The target is a bacterial response regulatory domain-containing protein, possibly a single domain of it.

Target sequence: MPRVLIVDDNLMNLELVSFLLEADGIEVVSVPDAHSALRDIRSFQPELILMDIQLPDIDGLTLTRQLKADPSTRHMAVVAFTAYAMKGDEARMLEAGCDGYIAKPIEIGSFTKTIRNHLAKNRSHT

Starting nanobody, numbered sequentially along the chain: QVQLQESGGGLVQAGGSLRLSCTVSGRLGNLDITGWFRQAAGKGREFVAAMFKVNGATYHTDSVKGRFTISKDSAKNTMYLQMNSLKPEDTAVYYCAHFGLTYSGGAYRGTKNWGQGTQVTVSS

The predicted pose of the binder on its target:
Amino acid sequence: MPRVLIVDDNLMNLELVSFLLEADGIEVVSVPDAHSALRDIRSFQPELILMDIQLPDIDGLTLTRQLKADPSTRHMAVVAFTAYAMKGDEARMLEAGCDGYIAKPIEIGSFTKTIRNHLAKNRSHT
Amino acid sequence: QVQLQESGGGLVQAGGSLRLSCTVSGRLGNLDITGWFRQAAGKGREFVAAMFKVNGATYHTDSVKGRFTISKDSAKNTMYLQMNSLKPEDTAVYYCAHFGLTYSGGAYRGTKNWGQGTQVTVSS
Repeated sequence: MPRVLIVDDNLMNLELVSFLLEADGIEVVSVPDAHSALRDIRSFQPELILMDIQLPDIDGLTLTRQLKADPSTRHMAVVAFTAYAMKGDEARMLEAGCDGYIAKPIEIGSFTKTIRNHLAKNRSHT
Repeated sequence: QVQLQESGGGLVQAGGSLRLSCTVSGRLGNLDITGWFRQAAGKGREFVAAMFKVNGATYHTDSVKGRFTISKDSAKNTMYLQMNSLKPEDTAVYYCAHFGLTYSGGAYRGTKNWGQGTQVTVSS
């Protein structure tokens, strides 16, 4: 069963994304900030992290760089999850090591397929 | 433990209407979502509509917008799916679903519960 960690401080985003993914047989843990994410990454061992870039405590791109630098977590896909998708932001996300991005608000009809595609791509490299 | 019971399925002519009911029992959280999924023969389960307890917001898949309406009667612990202008492609087993988020140790964890399903058949 695929495991996805969602990092977002907006409860509506957590609720909606968890609902869609759980309905498709994806196990989800959701956390509101970067400190909670770091704690739960170790115990949950997600295959994919849906990372809000604008977190209340630590910049999500900073957290992404940390995860990609660490041999124990670098295999985890990180997909940026943001309302903030200006041209320079995409370059910053790729430079930090993000494996893709999803703009808010999500497209309900395609969201689960997009996550499944990232999961399949990541599994081909492990 | 959340338990779900669907009813109201049946056979109907294209253009007709049905109302599905889902009675929900057990412990409900404040981040609960209740909704409907459907599975046509030989296909995967697909999202139809959902209602979020937090703000009462509703969501519908594009193919049912304007035709299906999700609602609830909190006094009866019952959720409804009103299906109007039914089409043969709406033929499926319809499942009531409940998803809850439990907050513990700084994280939200999902629980999911499904009903047994109710058949909706739309003849041309």

All structures and binding effects described here were computed by a model, and none is an experimental finding.

Round 1 made the changes D32S+G110N and left predicted binding about the same. In CDR1, Ser32 formed a backbone hydrogen bond to the target's Glu15, which Asp32 had only grazed. In CDR3, Asn110 hydrogen-bonded to the target's Glu22 and the backbone of Val28, whereas Gly110 had hardly reached Glu22. Meanwhile the binder's Val54 left target Met12, and its Gly105 lost a backbone hydrogen bond to target Arg39. Gains and losses may have cancelled, and the starting design remained the incumbent.

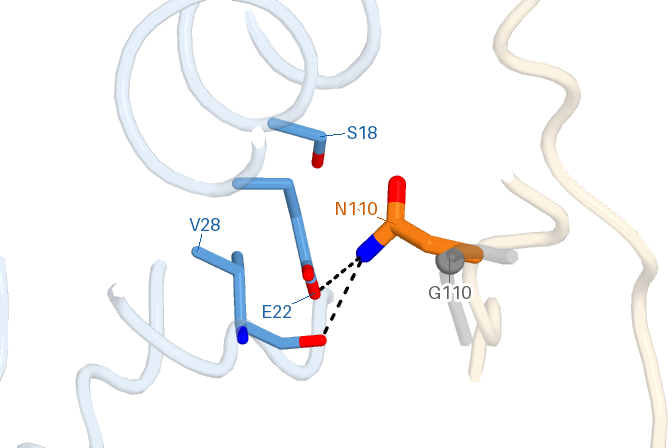
G110N is shown with target Ser18, Glu22 and Val28, with the old side chain gray, the new one orange and target residues blue, as in all close-ups. Dashes in these pictures mark polar contacts in a single prediction; only those that persist from model to model count as bonds in the text.

Round 2 introduced G100L in CDR3, and predicted affinity increased greatly. Neither glycine nor leucine held a steady contact with the target, so direct contacts do not explain the gain. Elsewhere, binder Phe47 reached target Leu20 and binder Phe99 reached target Ser18, while binder Val54 left target Met12. Glycine makes a backbone flexible, so leucine may have steadied the loop in a shape suited to the target. This design became the incumbent.

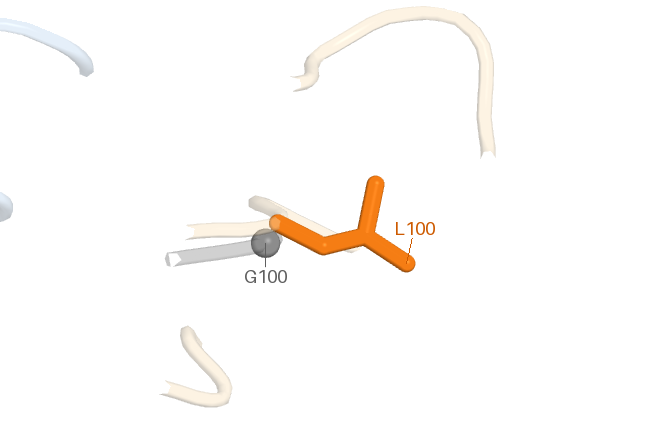
G100L is shown alone, with no target residue close enough to be drawn.

Round 3 combined F52M+N55G in CDR2, and the modelled interaction got stronger. Met52 lay against the same target residues as Phe52 had: Met12, Glu15 and Leu16. Gly55 gave up the contact between Asn55 and target Met12, and binder Leu31 lost target Leu11. Flexible methionine may fit this helical surface better than a rigid ring, or glycine may ease the CDR2 turn, but the round could not separate the two. Both changes were carried forward.

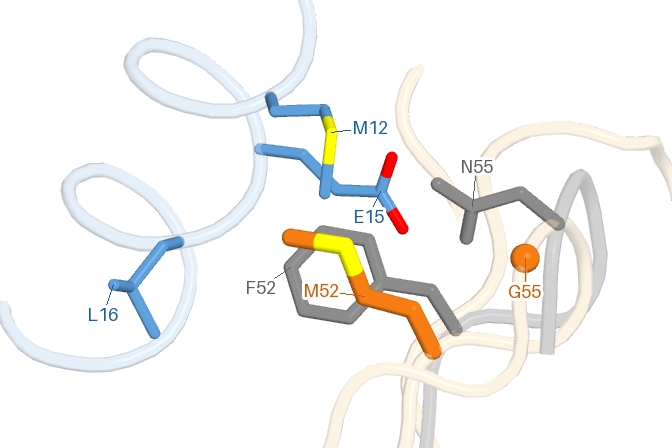
F52M+N55G is shown with target Met12, Glu15 and Leu16.

With I33N+F99L in round 4, predicted binding was essentially unchanged. Asn33 in CDR1 kept Ile33's contact with target Glu15 but lost Phe19, which the binder's Met52 now touched. Leu99 in CDR3 covered target Ser18, Phe19 and Glu22 just as Phe99 had, suggesting that this position needs no aromatic ring. Among other shifts, binder Lys112 lost its salt bridge to target Glu22. The incumbent stayed.

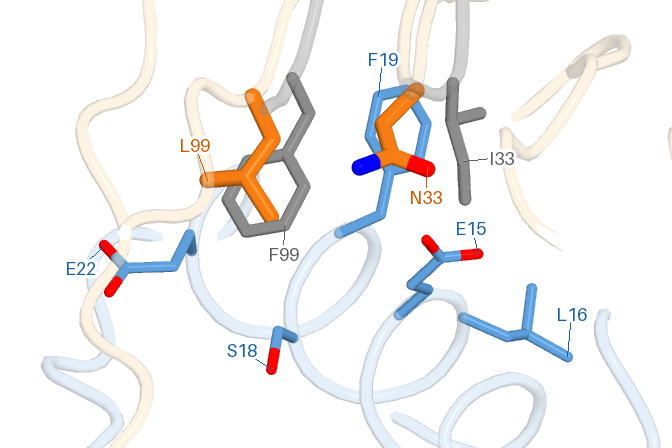
I33N+F99L is shown with target Glu15, Leu16, Ser18, Phe19 and Glu22.

In round 5, Y59I decreased predicted affinity and was dropped. Tyr59 in CDR2 had rested against the target's Leu16 and Ile108, and the shorter isoleucine only brushed them. Binder Val54 gained contacts with target Leu11, Met12 and Glu15, without making up the difference. Isoleucine is hydrophobic too, so the missing property was probably reach.

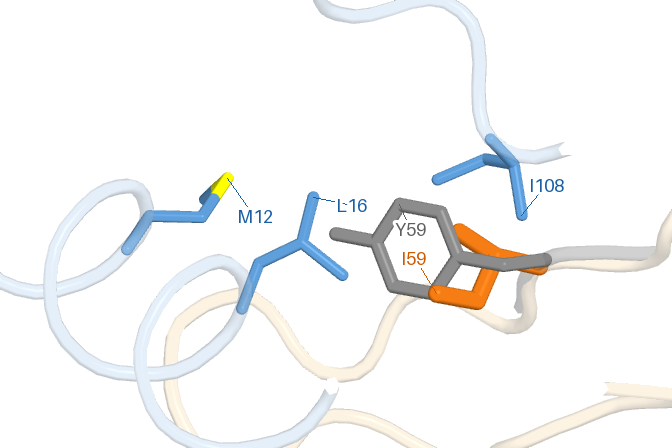
Y59I is shown with target Met12, Leu16 and Ile108.

Round 6 tried M52Y, which weakened the modelled interaction. Tyr52 hydrogen-bonded to the backbone of target Met12 and Leu16, but lost methionine's close fit against Leu16. Binder Ile33 also lost target Glu15, and binder Ala50 lost target Phe19. The long, rigid side chain may have disturbed its neighbours, and a helix backbone, already hydrogen-bonded internally, offers little reward to a hydroxyl group. Met52 was retained.

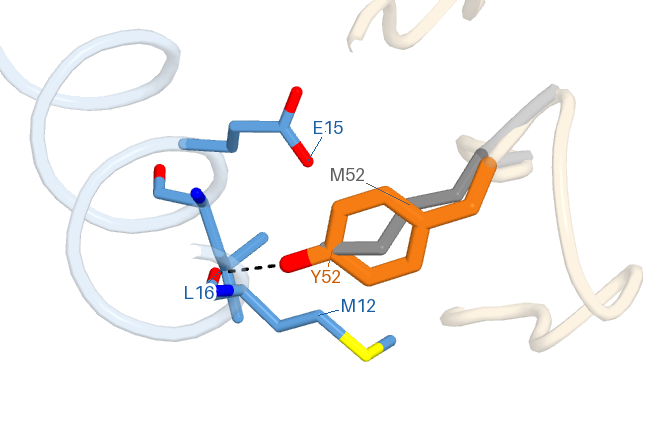
M52Y is shown with target Met12, Glu15 and Leu16.

After F99W in round 7, predicted binding was sharply reduced. Trp99 still touched target Phe19 and Glu22 but lost Ser18, while binder Lys112 gained a hydrogen bond to the Glu22 backbone. Since phenylalanine and leucine had both been accommodated here, the larger indole ring was probably too bulky to sit well against the helix. The incumbent kept Phe99.

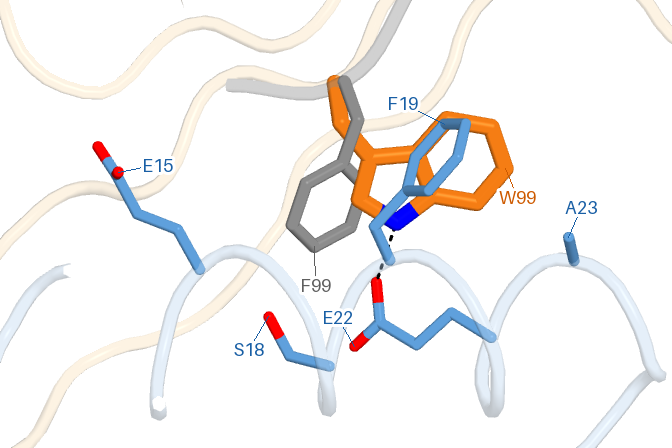
F99W is shown with target Glu15, Ser18, Phe19, Glu22 and Ala23.

Round 8 placed G106N in CDR3, and predicted affinity decreased. Gly106 had made a backbone hydrogen bond to the target's Arg39, which Asn106 exchanged for contact with Pro32 and a hydrogen bond to Ser36. CDR2 contacts rearranged, and binder Leu101 left target Leu14. Glycine permits backbone angles that other residues resist, and the loop may need that freedom to meet Arg39. The change was discarded.

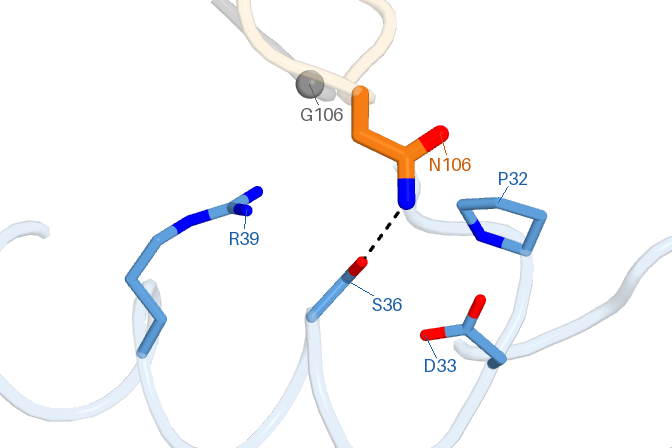
G106N is shown with target Pro32, Asp33, Ser36 and Arg39.

Round 9 paired D32I+A50N, and the modelled interaction got much weaker. Ile32 had no steady target contact, though Asp32 had made little. Asn50 in CDR2 still met target Phe19, but now presented a polar amide where alanine had offered a methyl group. Burying an amide against a hydrophobic ring is a plausible cost, although neither change was tested alone. Despite a new salt bridge from binder Arg109 to target Asp40, the incumbent held.

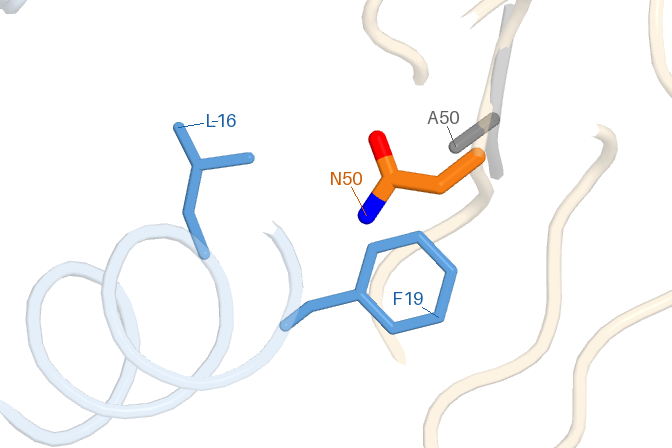
A50N is shown with target Leu16 and Phe19.

The changes in round 10 were I33F+Y108N, and predicted affinity fell steeply. The binder's Tyr108 in CDR3 had played two roles, pairing its backbone with that of Ser30 in a target strand and laying its ring across Leu11, Leu14 and Ser30. Asn108 kept only the backbone hydrogen bond. Phe33 lost target Phe19, but so had Asn33 in round 4 without evident harm. That points toward the missing ring, though crowding by Phe33 could also have contributed. Neither change was kept.

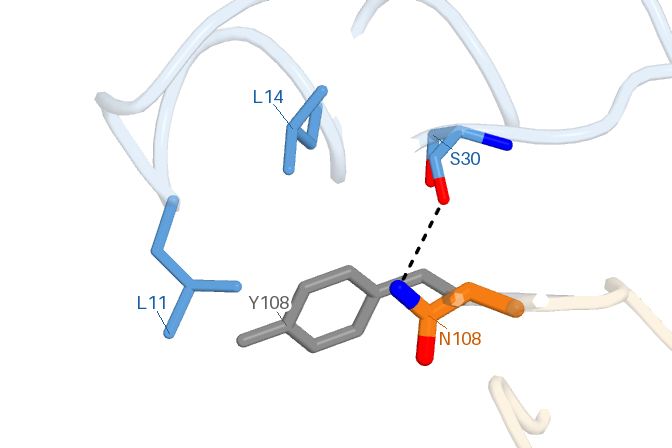
Y108N is shown with target Leu11, Leu14 and Ser30.

Round 11 brought G106Y+Y108H, with a large reduction in predicted binding. Tyr106 leaned on target Ser36 and Arg39 but, like Asn106, lacked glycine's backbone hydrogen bond to Arg39. His108 preserved the backbone pairing with target Ser30 and the contact with Leu11, yet its smaller, more polar ring no longer covered Leu14 or Ser30. Both losses echoed earlier rounds, and their shares could not be separated. The incumbent was unchanged.

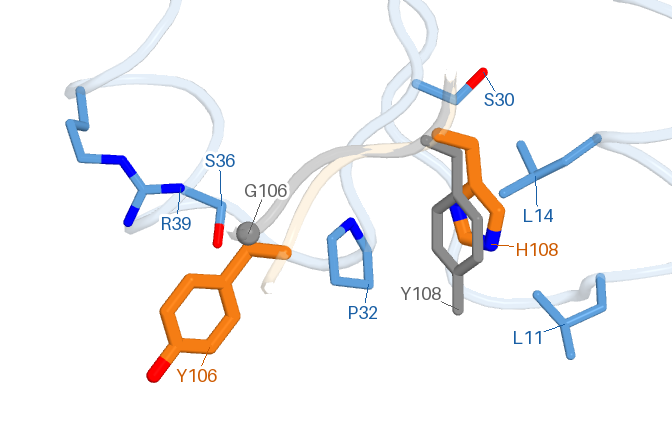
G106Y+Y108H is shown with target Leu11, Leu14, Ser30, Pro32, Ser36 and Arg39.

In round 12, A97R made the modelled interaction weaker. Ala97, at the base of CDR3, had scarcely reached target Phe19. Arg97 lay against it, hydrogen-bonded to its backbone and formed a salt bridge with target Glu22. However, binder Lys112 lost its close fit against Glu22, and binder Met52 lost target Leu16. Fitting a long, charged side chain into a largely hydrophobic area may have cost more than the new bonds returned. Ala97 stayed.

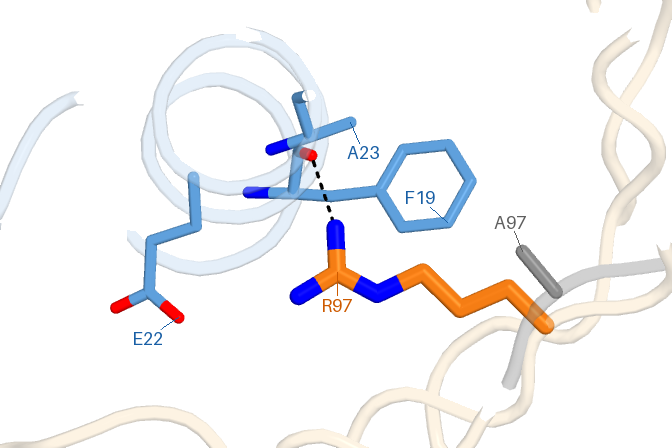
A97R is shown with target Phe19, Glu22 and Ala23.

Round 13 substituted K112M in CDR3, and predicted binding improved. Lys112 had touched target Glu22 and formed a salt bridge with it. Met112 gave up the bridge, kept the contact and extended onto the target's Phe19 and Ala23. Salt bridges often contribute little because both charges must shed water, so covering this nonpolar patch was probably worth more. This design became the incumbent.

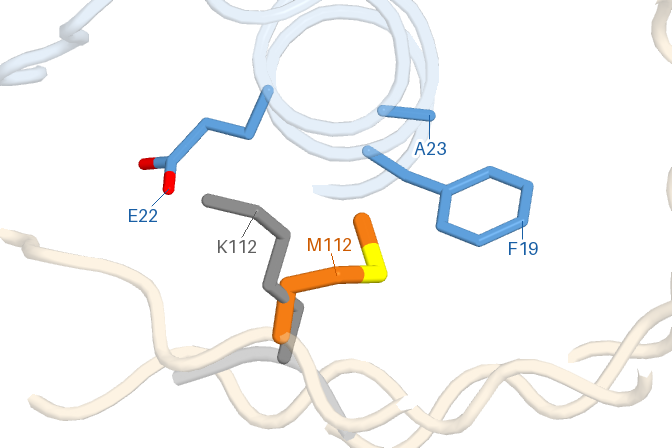
K112M is shown with target Phe19, Glu22 and Ala23.

Round 14 tested D32Y, and predicted affinity hardly moved. In the incumbent, Asp32 made a backbone hydrogen bond to target Glu15, and Tyr32 did likewise, while binder Leu101 slipped away from target Leu14. A bond made through the backbone can survive very different side chains, which may explain the tolerance. The change was not adopted.

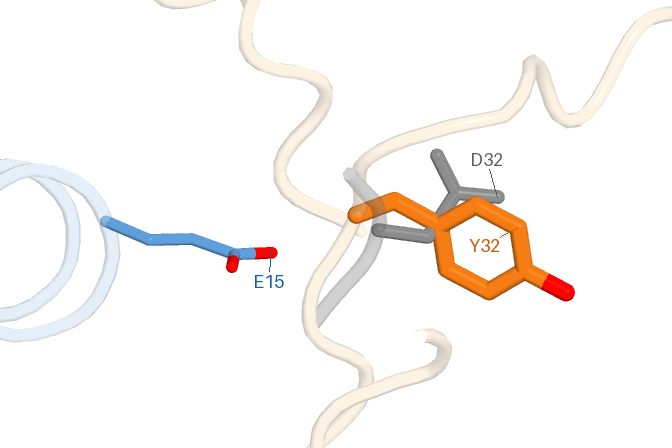
D32Y is shown with target Glu15.

With Y108W in round 15, the modelled interaction stayed about as strong. Trp108 reproduced tyrosine's contacts with target Leu11, Leu14 and Ser30, including the backbone pairing. Taken with the asparagine and histidine designs, this suggested that a large aromatic ring suits the site and that tyrosine's hydroxyl is dispensable. The incumbent kept Tyr108.

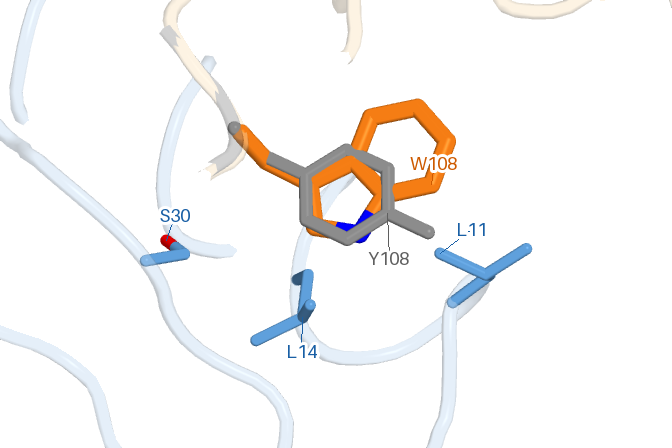
Y108W is shown with target Leu11, Leu14 and Ser30.

Round 16 made I33N on its own, and predicted binding was about unchanged. Asn33 lost isoleucine's contact with target Phe19 but hydrogen-bonded to Glu15. As in round 4, binder Met52 shifted from target Met12 onto Phe19, perhaps filling the gap. Binder Leu31 and Asp32 let go of target Glu15, while binder Lys53 gained a backbone hydrogen bond to it. The exchange appeared roughly even, and Ile33 remained.

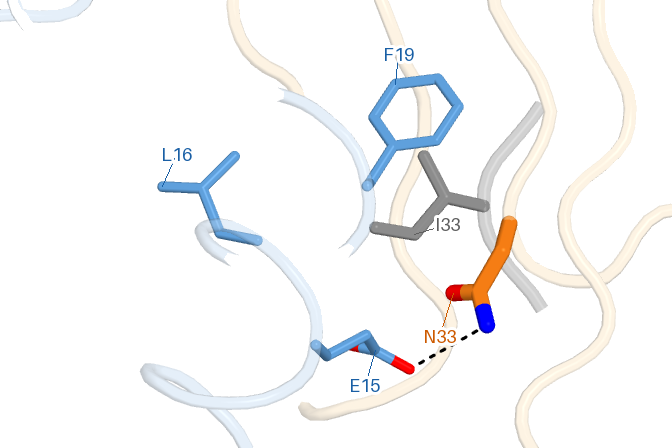
I33N is shown with target Glu15, Leu16 and Phe19.

In round 17, L101I had no clear effect on predicted affinity. Leu101 in CDR3 had touched target Leu14 and Glu15, whereas Ile101 reached only Glu15. Binder Gly105 regained its backbone hydrogen bond to target Arg39, and binder Leu31 lost target Glu15. As in round 14, the Leu14 contact from this position seemed expendable. The incumbent stood.

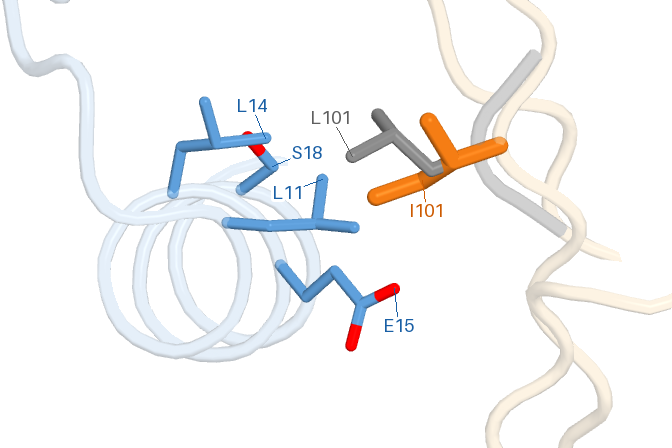
L101I is shown with target Leu11, Leu14, Glu15 and Ser18.

Round 18 joined L31Y+M112I, leaving the modelled interaction much as it was. Tyr31 in CDR1 touched target Leu11, where Leu31 had touched Glu15. Ile112 lost target Glu22 but still covered Phe19 and Ala23, consistent with that nonpolar coverage being the useful part of methionine's role. Neither change was carried forward.

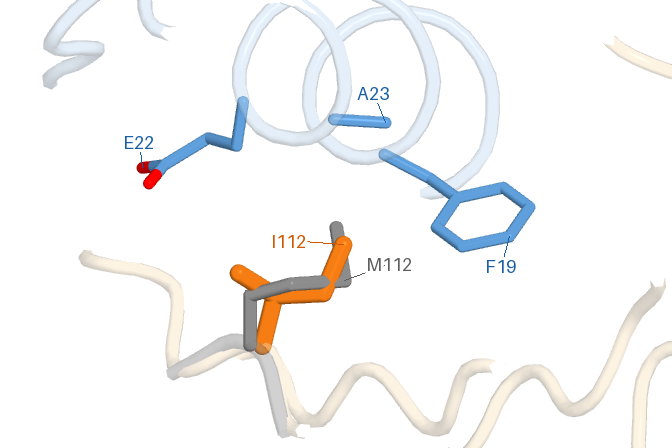
M112I is shown with target Phe19, Glu22 and Ala23.

The best design overall was the incumbent from round 13, carrying F52M+N55G+G100L+K112M. Its predicted binding was greatly improved over the start, and its interface was modelled with confidence.

Final nanobody: QVQLQESGGGLVQAGGSLRLSCTVSGRLGNLDITGWFRQAAGKGREFVAAMMKVGGATYHTDSVKGRFTISKDSAKNTMYLQMNSLKPEDTAVYYCAHFLLTYSGGAYRGTMNWGQGTQVTVSS

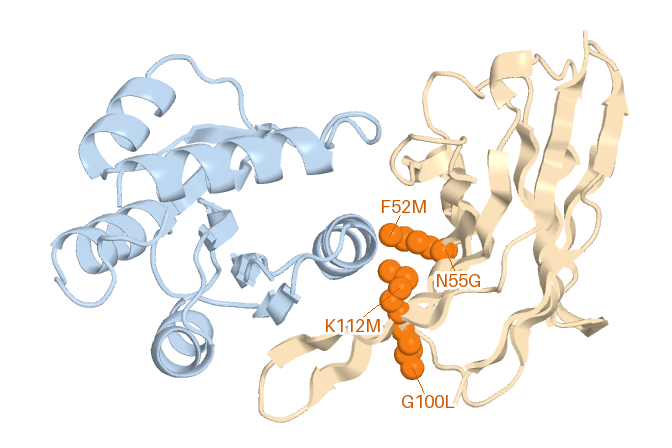
The whole final complex is shown with the target pale blue, the binder pale orange and the side chains that differ from the start as orange spheres.

The predictions favor a binder that surrounds the target's Phe19 and the neighbouring helical surface with well-fitted hydrophobic side chains. Binder Phe37, Phe47, Ala50, Phe99 and Met112 supplied much of that cover, although the two framework phenylalanines were never varied. Position 99 appears to suit phenylalanine or leucine, and position 112 a nonpolar side chain such as methionine. Toward target Leu16, the favored arrangement is Met52, adopted together with Gly55, and a side chain with tyrosine's reach at 59 to extend to the target's Ile108.

In CDR3, the predictions also favor leucine over glycine at 100, glycine at 106 for its backbone bond to target Arg39, and tyrosine or tryptophan at 108 to cover target Leu11 and Leu14 beside the backbone pairing with Ser30. Binder positions 31, 32, 33 and 101 tolerated at least some substitutions. The changes to avoid are tryptophan at 99, tyrosine at 52, isoleucine at 59, arginine at 97 and asparagine at 106, and, less certainly because they came in pairs, asparagine at 50 and smaller polar residues at 108. On this target, new hydrogen bonds and salt bridges did not raise predicted affinity when they came at the expense of hydrophobic fit.